The target is a polyketide cyclase from the Terrabacteria group.

Target sequence: MLTWERSAQAVSSAPPERVWAVLTDGRRWSQWNAGVQWIEIEGPLAPGTLLTMKPKGAPQTAFRIAAALPPHLLAFAVTFGPLATLEFRYELRPEGAQTAIVQTIGIGGPFAAPLLRKRAERIADAMPANLERLAARAAAPA

Starting binder sequence: MEPKSVLDFLRYVSDNRDEIEASDDEGFEAIVAEFAASDPDMEEIRADIFRFLARQRDFRRAQRR

Every structure here is a model, and whether a change strengthens, weakens or maintains binding is decided by computation rather than measurement.

The first design, F9Y with D41Y, is a poorer predicted binder than the starting sequence. It places tyrosines in the binder's helices 1 and 4, but neither version settles reliably on the target, so there are no contacts to interpret. The starting sequence remains the template.

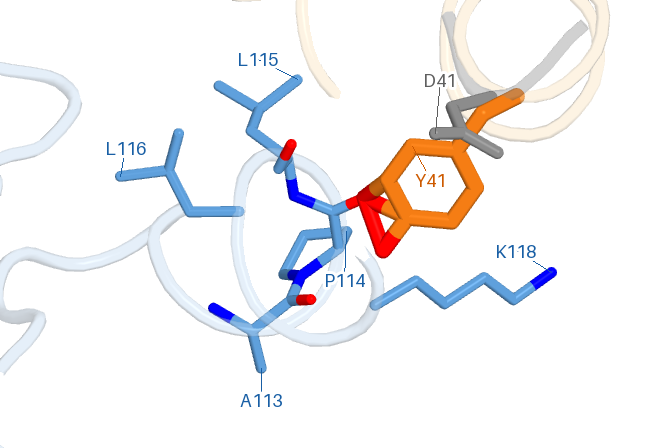
D41Y near target Pro114, Leu115 and Lys118, with the old binder overlaid on the new pose; close-ups show old side chains in gray, new ones in orange and target residues in blue. These views use one predicted model apiece and draw its polar contacts as dashes; the text goes by what most predictions agree on, which may be fewer bonds.

D41S with F52V is predicted to be beneficial and becomes the template. A defined complex emerges, with binder Ser41 hydrogen bonding to target Arg119 and binder Val52 resting against target Phe111, Pro114 and Leu115. Valine may fit this nonpolar patch more easily than a bulky ring, though the two helix 4 changes share the credit.

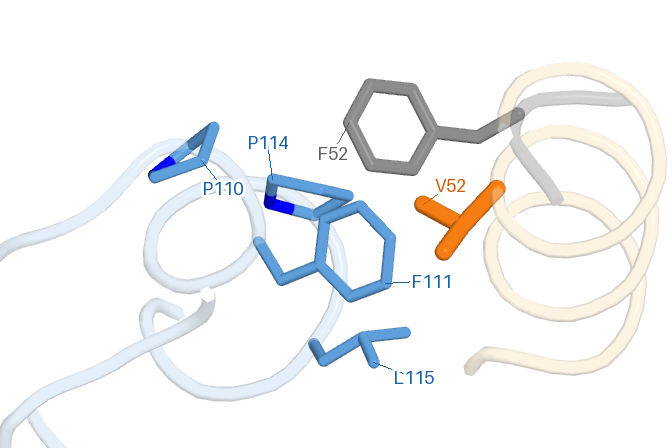
F52V beside target Pro110, Phe111, Pro114 and Leu115.

Combining L7F and I49T is expected to hurt. In the template, binder Leu7 lies against target Thr61, Phe80 and Leu86, while binder Ile49 covers target Leu115. The pose becomes uncertain when both nonpolar contacts are altered, and this design alone cannot say which matters more.

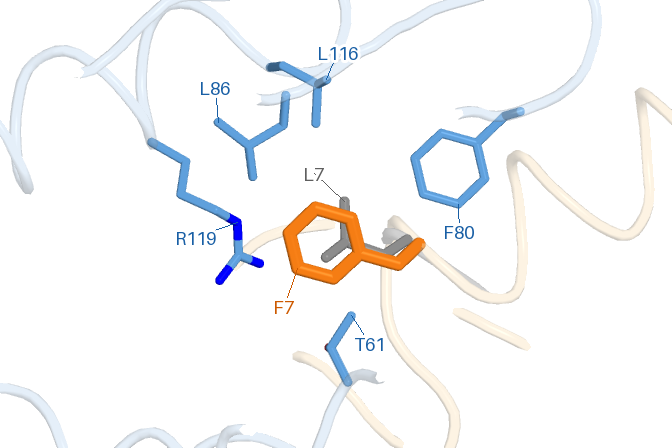
L7F with target Thr61, Phe80 and Leu86.

S14E with M42L is inferior by the score. Binder Ser14, on helix 1, touches target Phe80 and Leu83, whereas binder Met42 has no consistent partner. The variant has no dependable placement, leaving the cause unresolved.

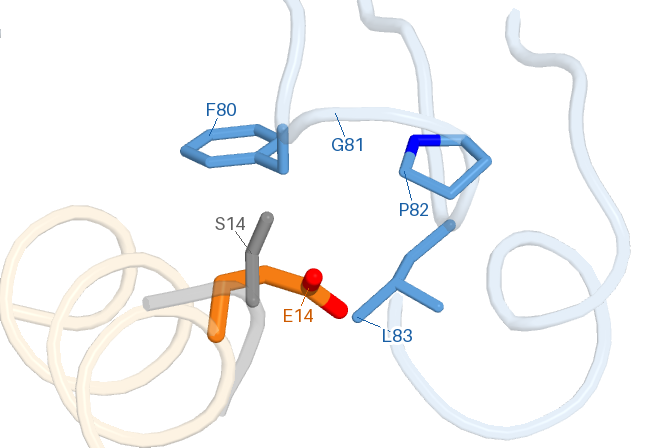
S14E near target Phe80 and Leu83, superimposed on the template's pose.

The design carrying L10E and V13A is a far poorer predicted binder. Binder Leu10 nestles among target Phe80, Ala84, Phe111, Leu115 and Leu116, and binder Val13 meets target Leu83. Burying a carboxylate there while trimming the nearby valine plausibly explains why the defined pose disappears.

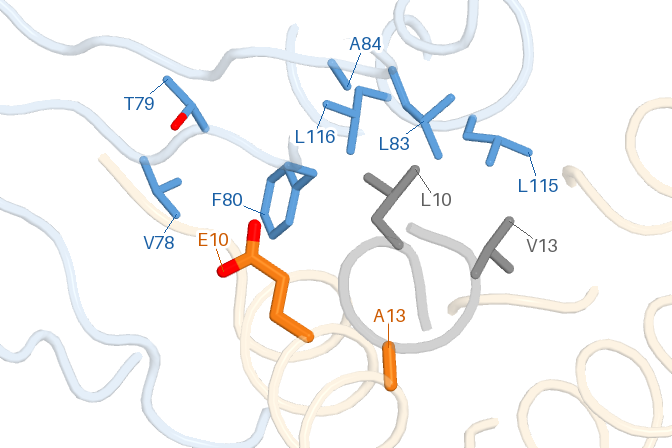
L10E and V13A near target Phe80, Leu83 and Leu115, superimposed on the template's pose.

P3Y with D48M is computed to be strongly unfavorable. Binder Pro3, in the N-terminal loop, leans on target Pro59, and binder Asp48 on target Pro114. Larger side chains might crowd these spots, but the new model is too uncertain to show it.

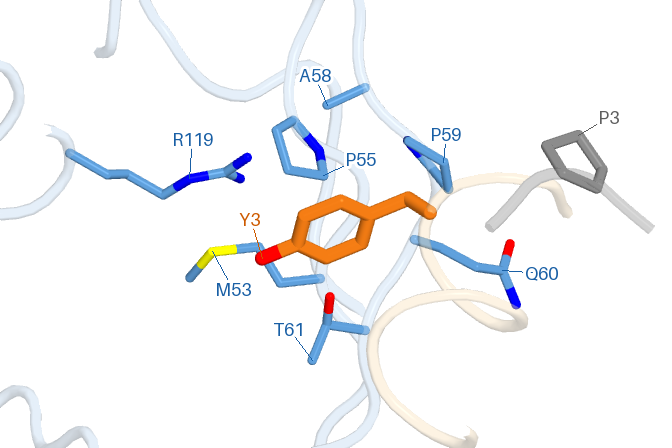
P3Y near target Pro59 and Thr61, superimposed on the template's pose.

L10I with Q56A is predicted to be deleterious, and the docking is again unreliable. Isoleucine keeps binder position 10 nonpolar, but its branch near the backbone may suit the hollow between target Phe80 and Leu115 less well. Alanine also removes most of binder Gln56, which touches target Phe111.

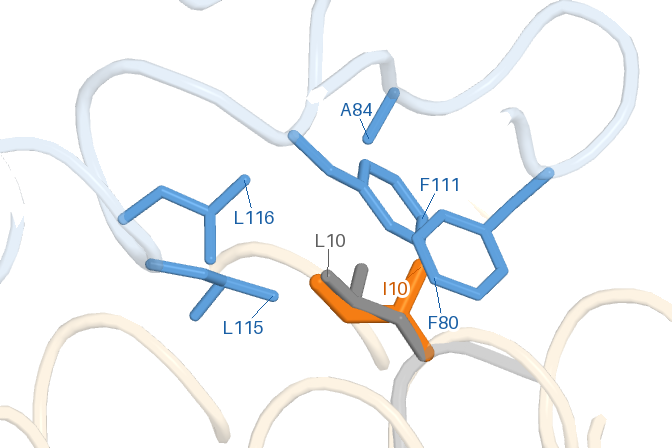
L10I among target Phe80, Ala84, Phe111, Leu115 and Leu116.

S14E with S41D is predicted to be about neutral, so the template stays. Binder Glu14 keeps target Phe80 and trades Leu83 for a hydrogen bond to the Gly81 backbone. Binder Asp41 forms a salt bridge with target Arg122 in place of the serine's bond to Arg119, and binder Glu44 switches from Arg122 to Lys118. Binder Arg11 and Ile49 lose their contacts with target Thr79 and Leu115, respectively. Tolerance of both changes casts suspicion on M42L in the earlier pair, and suggests that F52V drove the first gain.

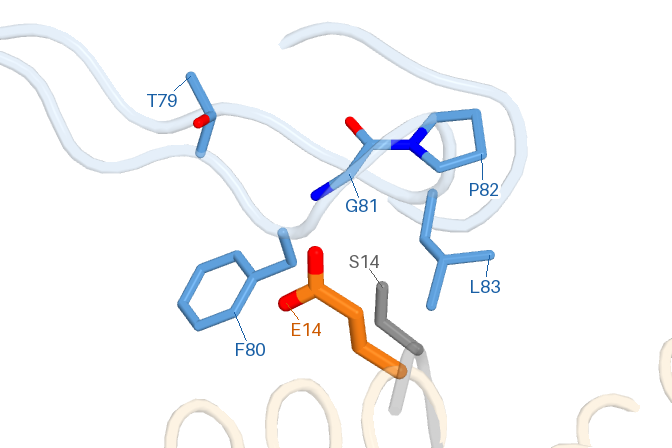
S14E beside target Phe80, Gly81 and Leu83.

K4E with L10I is expected to hurt badly. Binder Lys4 only grazes target Pro59, while binder Leu10 is deeply engaged. The pose dissolves as it did with the previous isoleucine design, implicating side-chain shape at position 10, although the charge reversal may contribute.

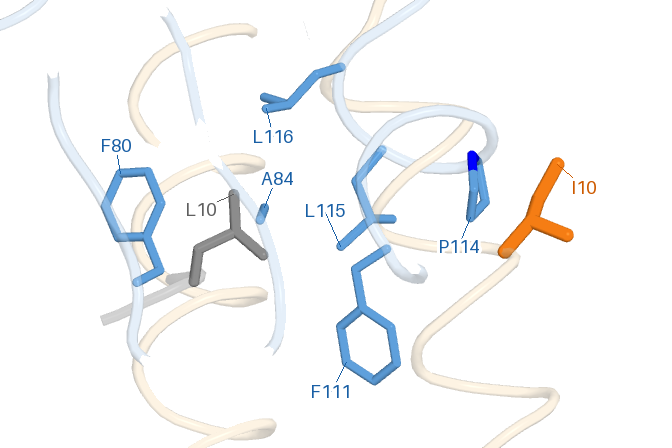
L10I near target Phe80, Phe111 and Leu115, superimposed on the template's pose.

The S5N and D48S design is a poorer predicted binder. Binder Ser5 and Asp48 sit against target Pro59 and Pro114, respectively, and their replacements yield no trustworthy complex. These modest contacts offer little explanation.

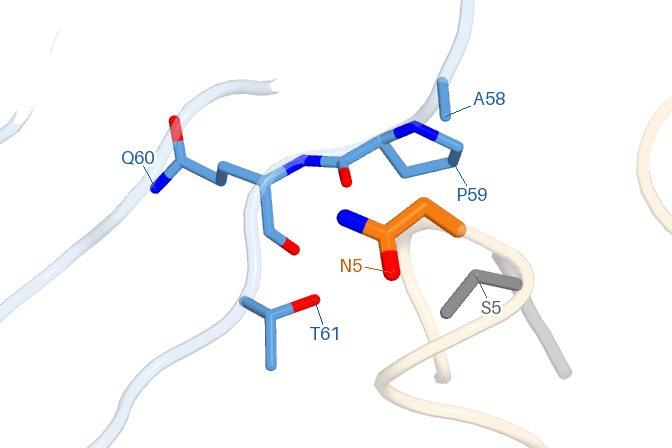
S5N near target Pro59, superimposed on the template's pose.

L10R with R11I is far inferior by the score. Binder Arg11 lies along target Phe80 and hydrogen bonds to the Thr79 backbone, a bond the isoleucine side chain cannot make. Arginine at binder position 10 meanwhile brings charge to the nonpolar center. Either could account for the loss of a defined pose.

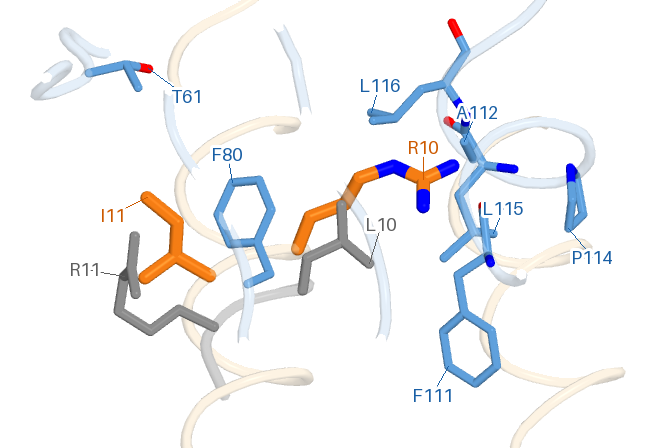
L10R and R11I near target Phe80, Phe111 and Leu115, superimposed on the template's pose.

I45W with D48M is predicted to be strongly deleterious. Binder Ile45 and Asp48 face target Leu115 and Pro114, and the variant has no secure placement. Added bulk may keep helix 4 from lying close to this target helix.

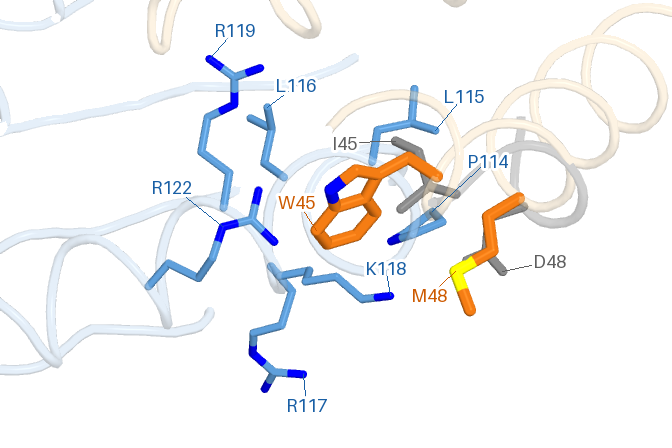
I45W and D48M near target Pro114, Leu115 and Lys118, superimposed on the template's pose.

L7F with S14Y is computed to be favorable, and both enter the template. Binder Phe7 retains the leucine's partners and also reaches target Val78. Binder Tyr14 spreads over target Phe80, Gly81 and Leu83. Binder Arg55 gains target Phe111 as binder Leu10 loses it, and the Arg11 hydrogen bond and a salt bridge from binder Asp39 to target Arg119 lapse. Broader nonpolar coverage probably outweighs these losses, which points to I49T as the liability in the earlier L7F design.

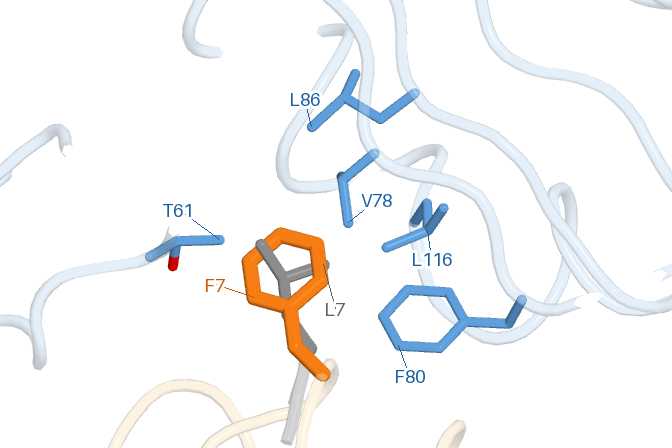
L7F against target Thr61, Val78, Phe80 and Leu86.

S41W with I49D is expected to hurt. Binder Ser41 has no persistent contact in this template, whereas Trp41 reaches target Leu116, Arg119 and Ile123. Binder Asp49 exchanges a light touch on target Leu115 for Pro114 and a salt bridge with Lys118. However, the binder shifts, and its Val52 leaves target Phe111 and Leu115. The new contacts apparently do not repay that displacement.

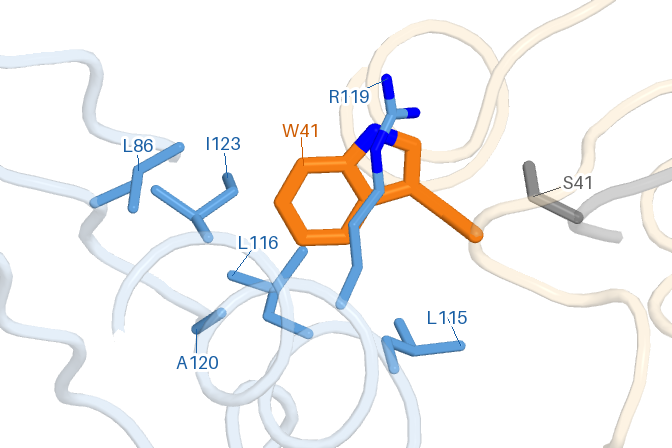
S41W beside target Leu116, Arg119 and Ile123.

M1G with I45S is predicted to be roughly neutral and is not kept. Binder position 1 stays free of steady contacts. Binder Ser45 gives up the isoleucine's contact with target Leu115 but touches Pro114 and hydrogen bonds to its backbone. Binder Phe9 and Leu10 gain target Phe111, while binder Glu44 loses its salt bridge to target Arg122 and binder Asp48 leaves Pro114, so the exchanges may cancel.

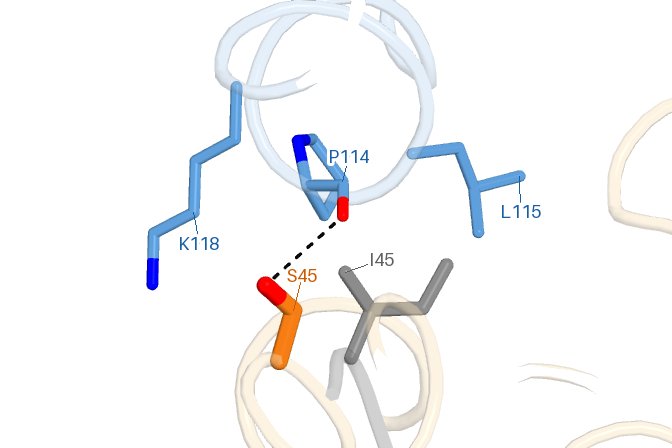
I45S beside target Pro114, Leu115 and Lys118.

D48E with V52A gives a much poorer predicted binder, with no well-defined pose. Alanine is probably too short to replace binder Val52 against target Phe111, Pro114 and Leu115. Lengthening binder Asp48 beside target Pro114 may also matter, since every design altering it has scored lower.

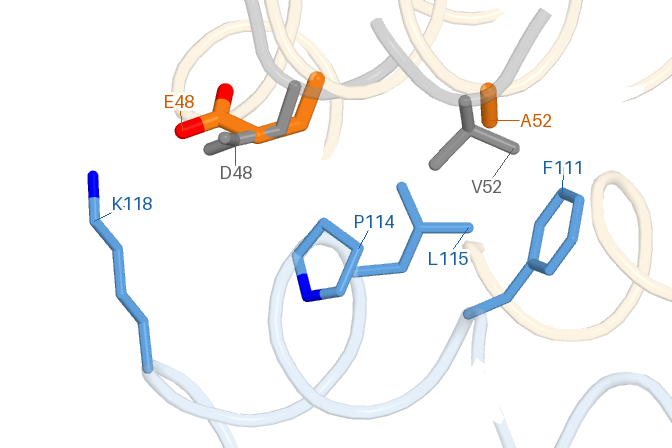
V52A and D48E near target Phe111, Pro114, Leu115 and Lys118.

D39E with I45S is superior by the score and becomes the template. Binder Ser45 again bonds to the target Pro114 backbone, and binder Phe9 and Leu10 again gain target Phe111. Binder loop residue 39 goes from brushing target Gly57 to brushing Arg119. Since I45S was neutral alongside M1G, either D39E helps or M1G masked a benefit; such faint contacts do not settle it.

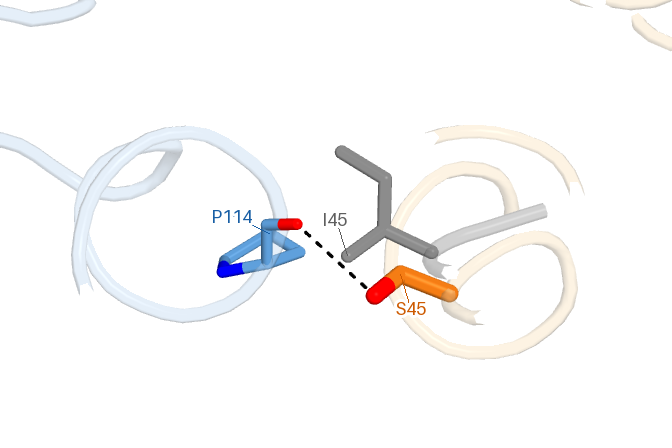
I45S beside target Pro114, with the old binder overlaid on the new pose.

G27A with I49T is computed to be strongly unfavorable. Binder position 27, in helix 3, has no regular target partner either way, and binder Thr49 still meets target Leu115, so the contacts do not explain the drop. Threonine may cover that leucine less effectively, consistent with the other polar replacements at 49, or alanine may strain the binder's fold.

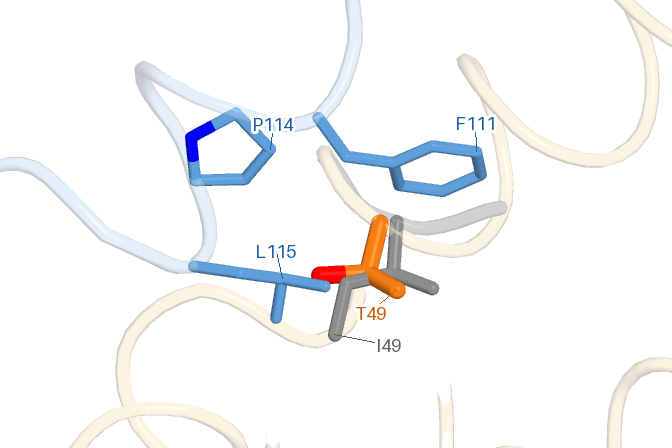
I49T near target Phe111, Pro114 and Leu115.

Y14E with F28L is predicted to be beneficial, and both are kept. Binder Glu14 gives up the tyrosine's contacts with target Pro82 and Leu83, retains Phe80 and hydrogen bonds to the Gly81 backbone. Binder position 28 makes no lasting target contact, so any effect is presumably through the fold. Because S14E appeared in a neutral design earlier, the gain cannot be assigned to glutamate alone.

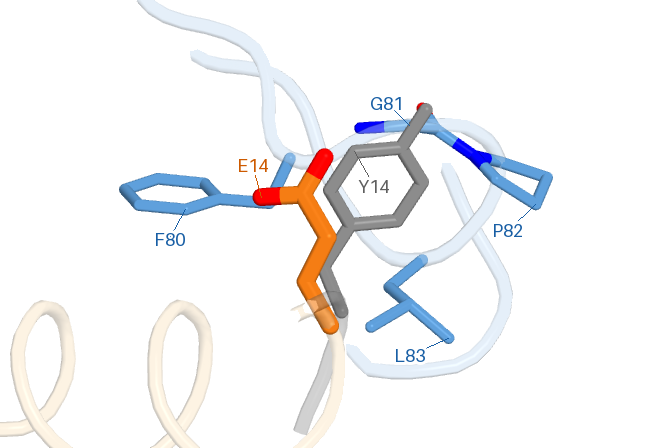
Y14E beside target Phe80, Gly81, Pro82 and Leu83.

This last design is the best overall and a far better predicted binder than the start, with a confidently modelled interface. It differs from the start by L7F, S14E, F28L, D39E, D41S, I45S and F52V.

Final binder sequence: MEPKSVFDFLRYVEDNRDEIEASDDEGLEAIVAEFAASEPSMEESRADIFRVLARQRDFRRAQRR

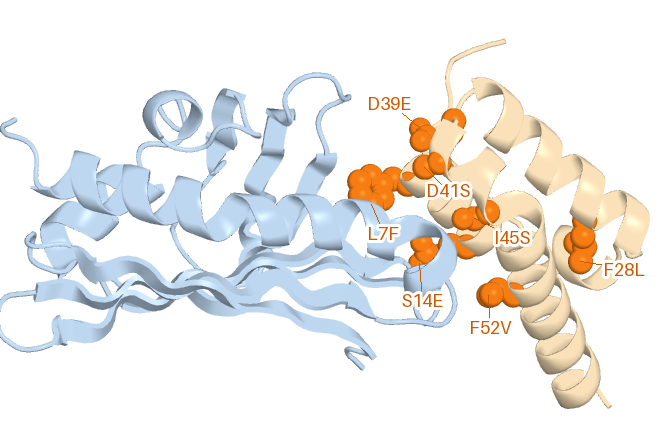
The final complex, with the target in pale blue, the binder in pale orange and side chains that differ from the start as orange spheres.

The predictions favor a binder that covers the target's nonpolar surface around Phe80, Leu83, Phe111, Pro114 and Leu115 with two helices. On binder helix 1, they favor leucine at 10, bridging target Phe80, Phe111 and Leu115, and a large hydrophobic residue at 7, against target Thr61, Phe80 and Leu86. Binder Val6, Phe9 and Val13 extend this surface, and Arg11 flanks target Phe80. Binder position 14 accepts either an aromatic ring or a glutamate that reaches the target Gly81 backbone.

On binder helix 4, they favor valine at 52 against target Pro110 and Phe111, isoleucine at 49 over target Pro114 and Leu115, and no great bulk at 45, where serine fits. Binder Met42, Leu53 and Gln56 complete the surface, and Glu44 pairs with target Lys118.

Although every change was tested with a partner, the predictions argue against charge or isoleucine at binder position 10, polar residues at 49, alanine at 52, large aromatics at 41 or 45, and replacing Asp48. Extra contacts at the edge are not expected to help if they displace the nonpolar center.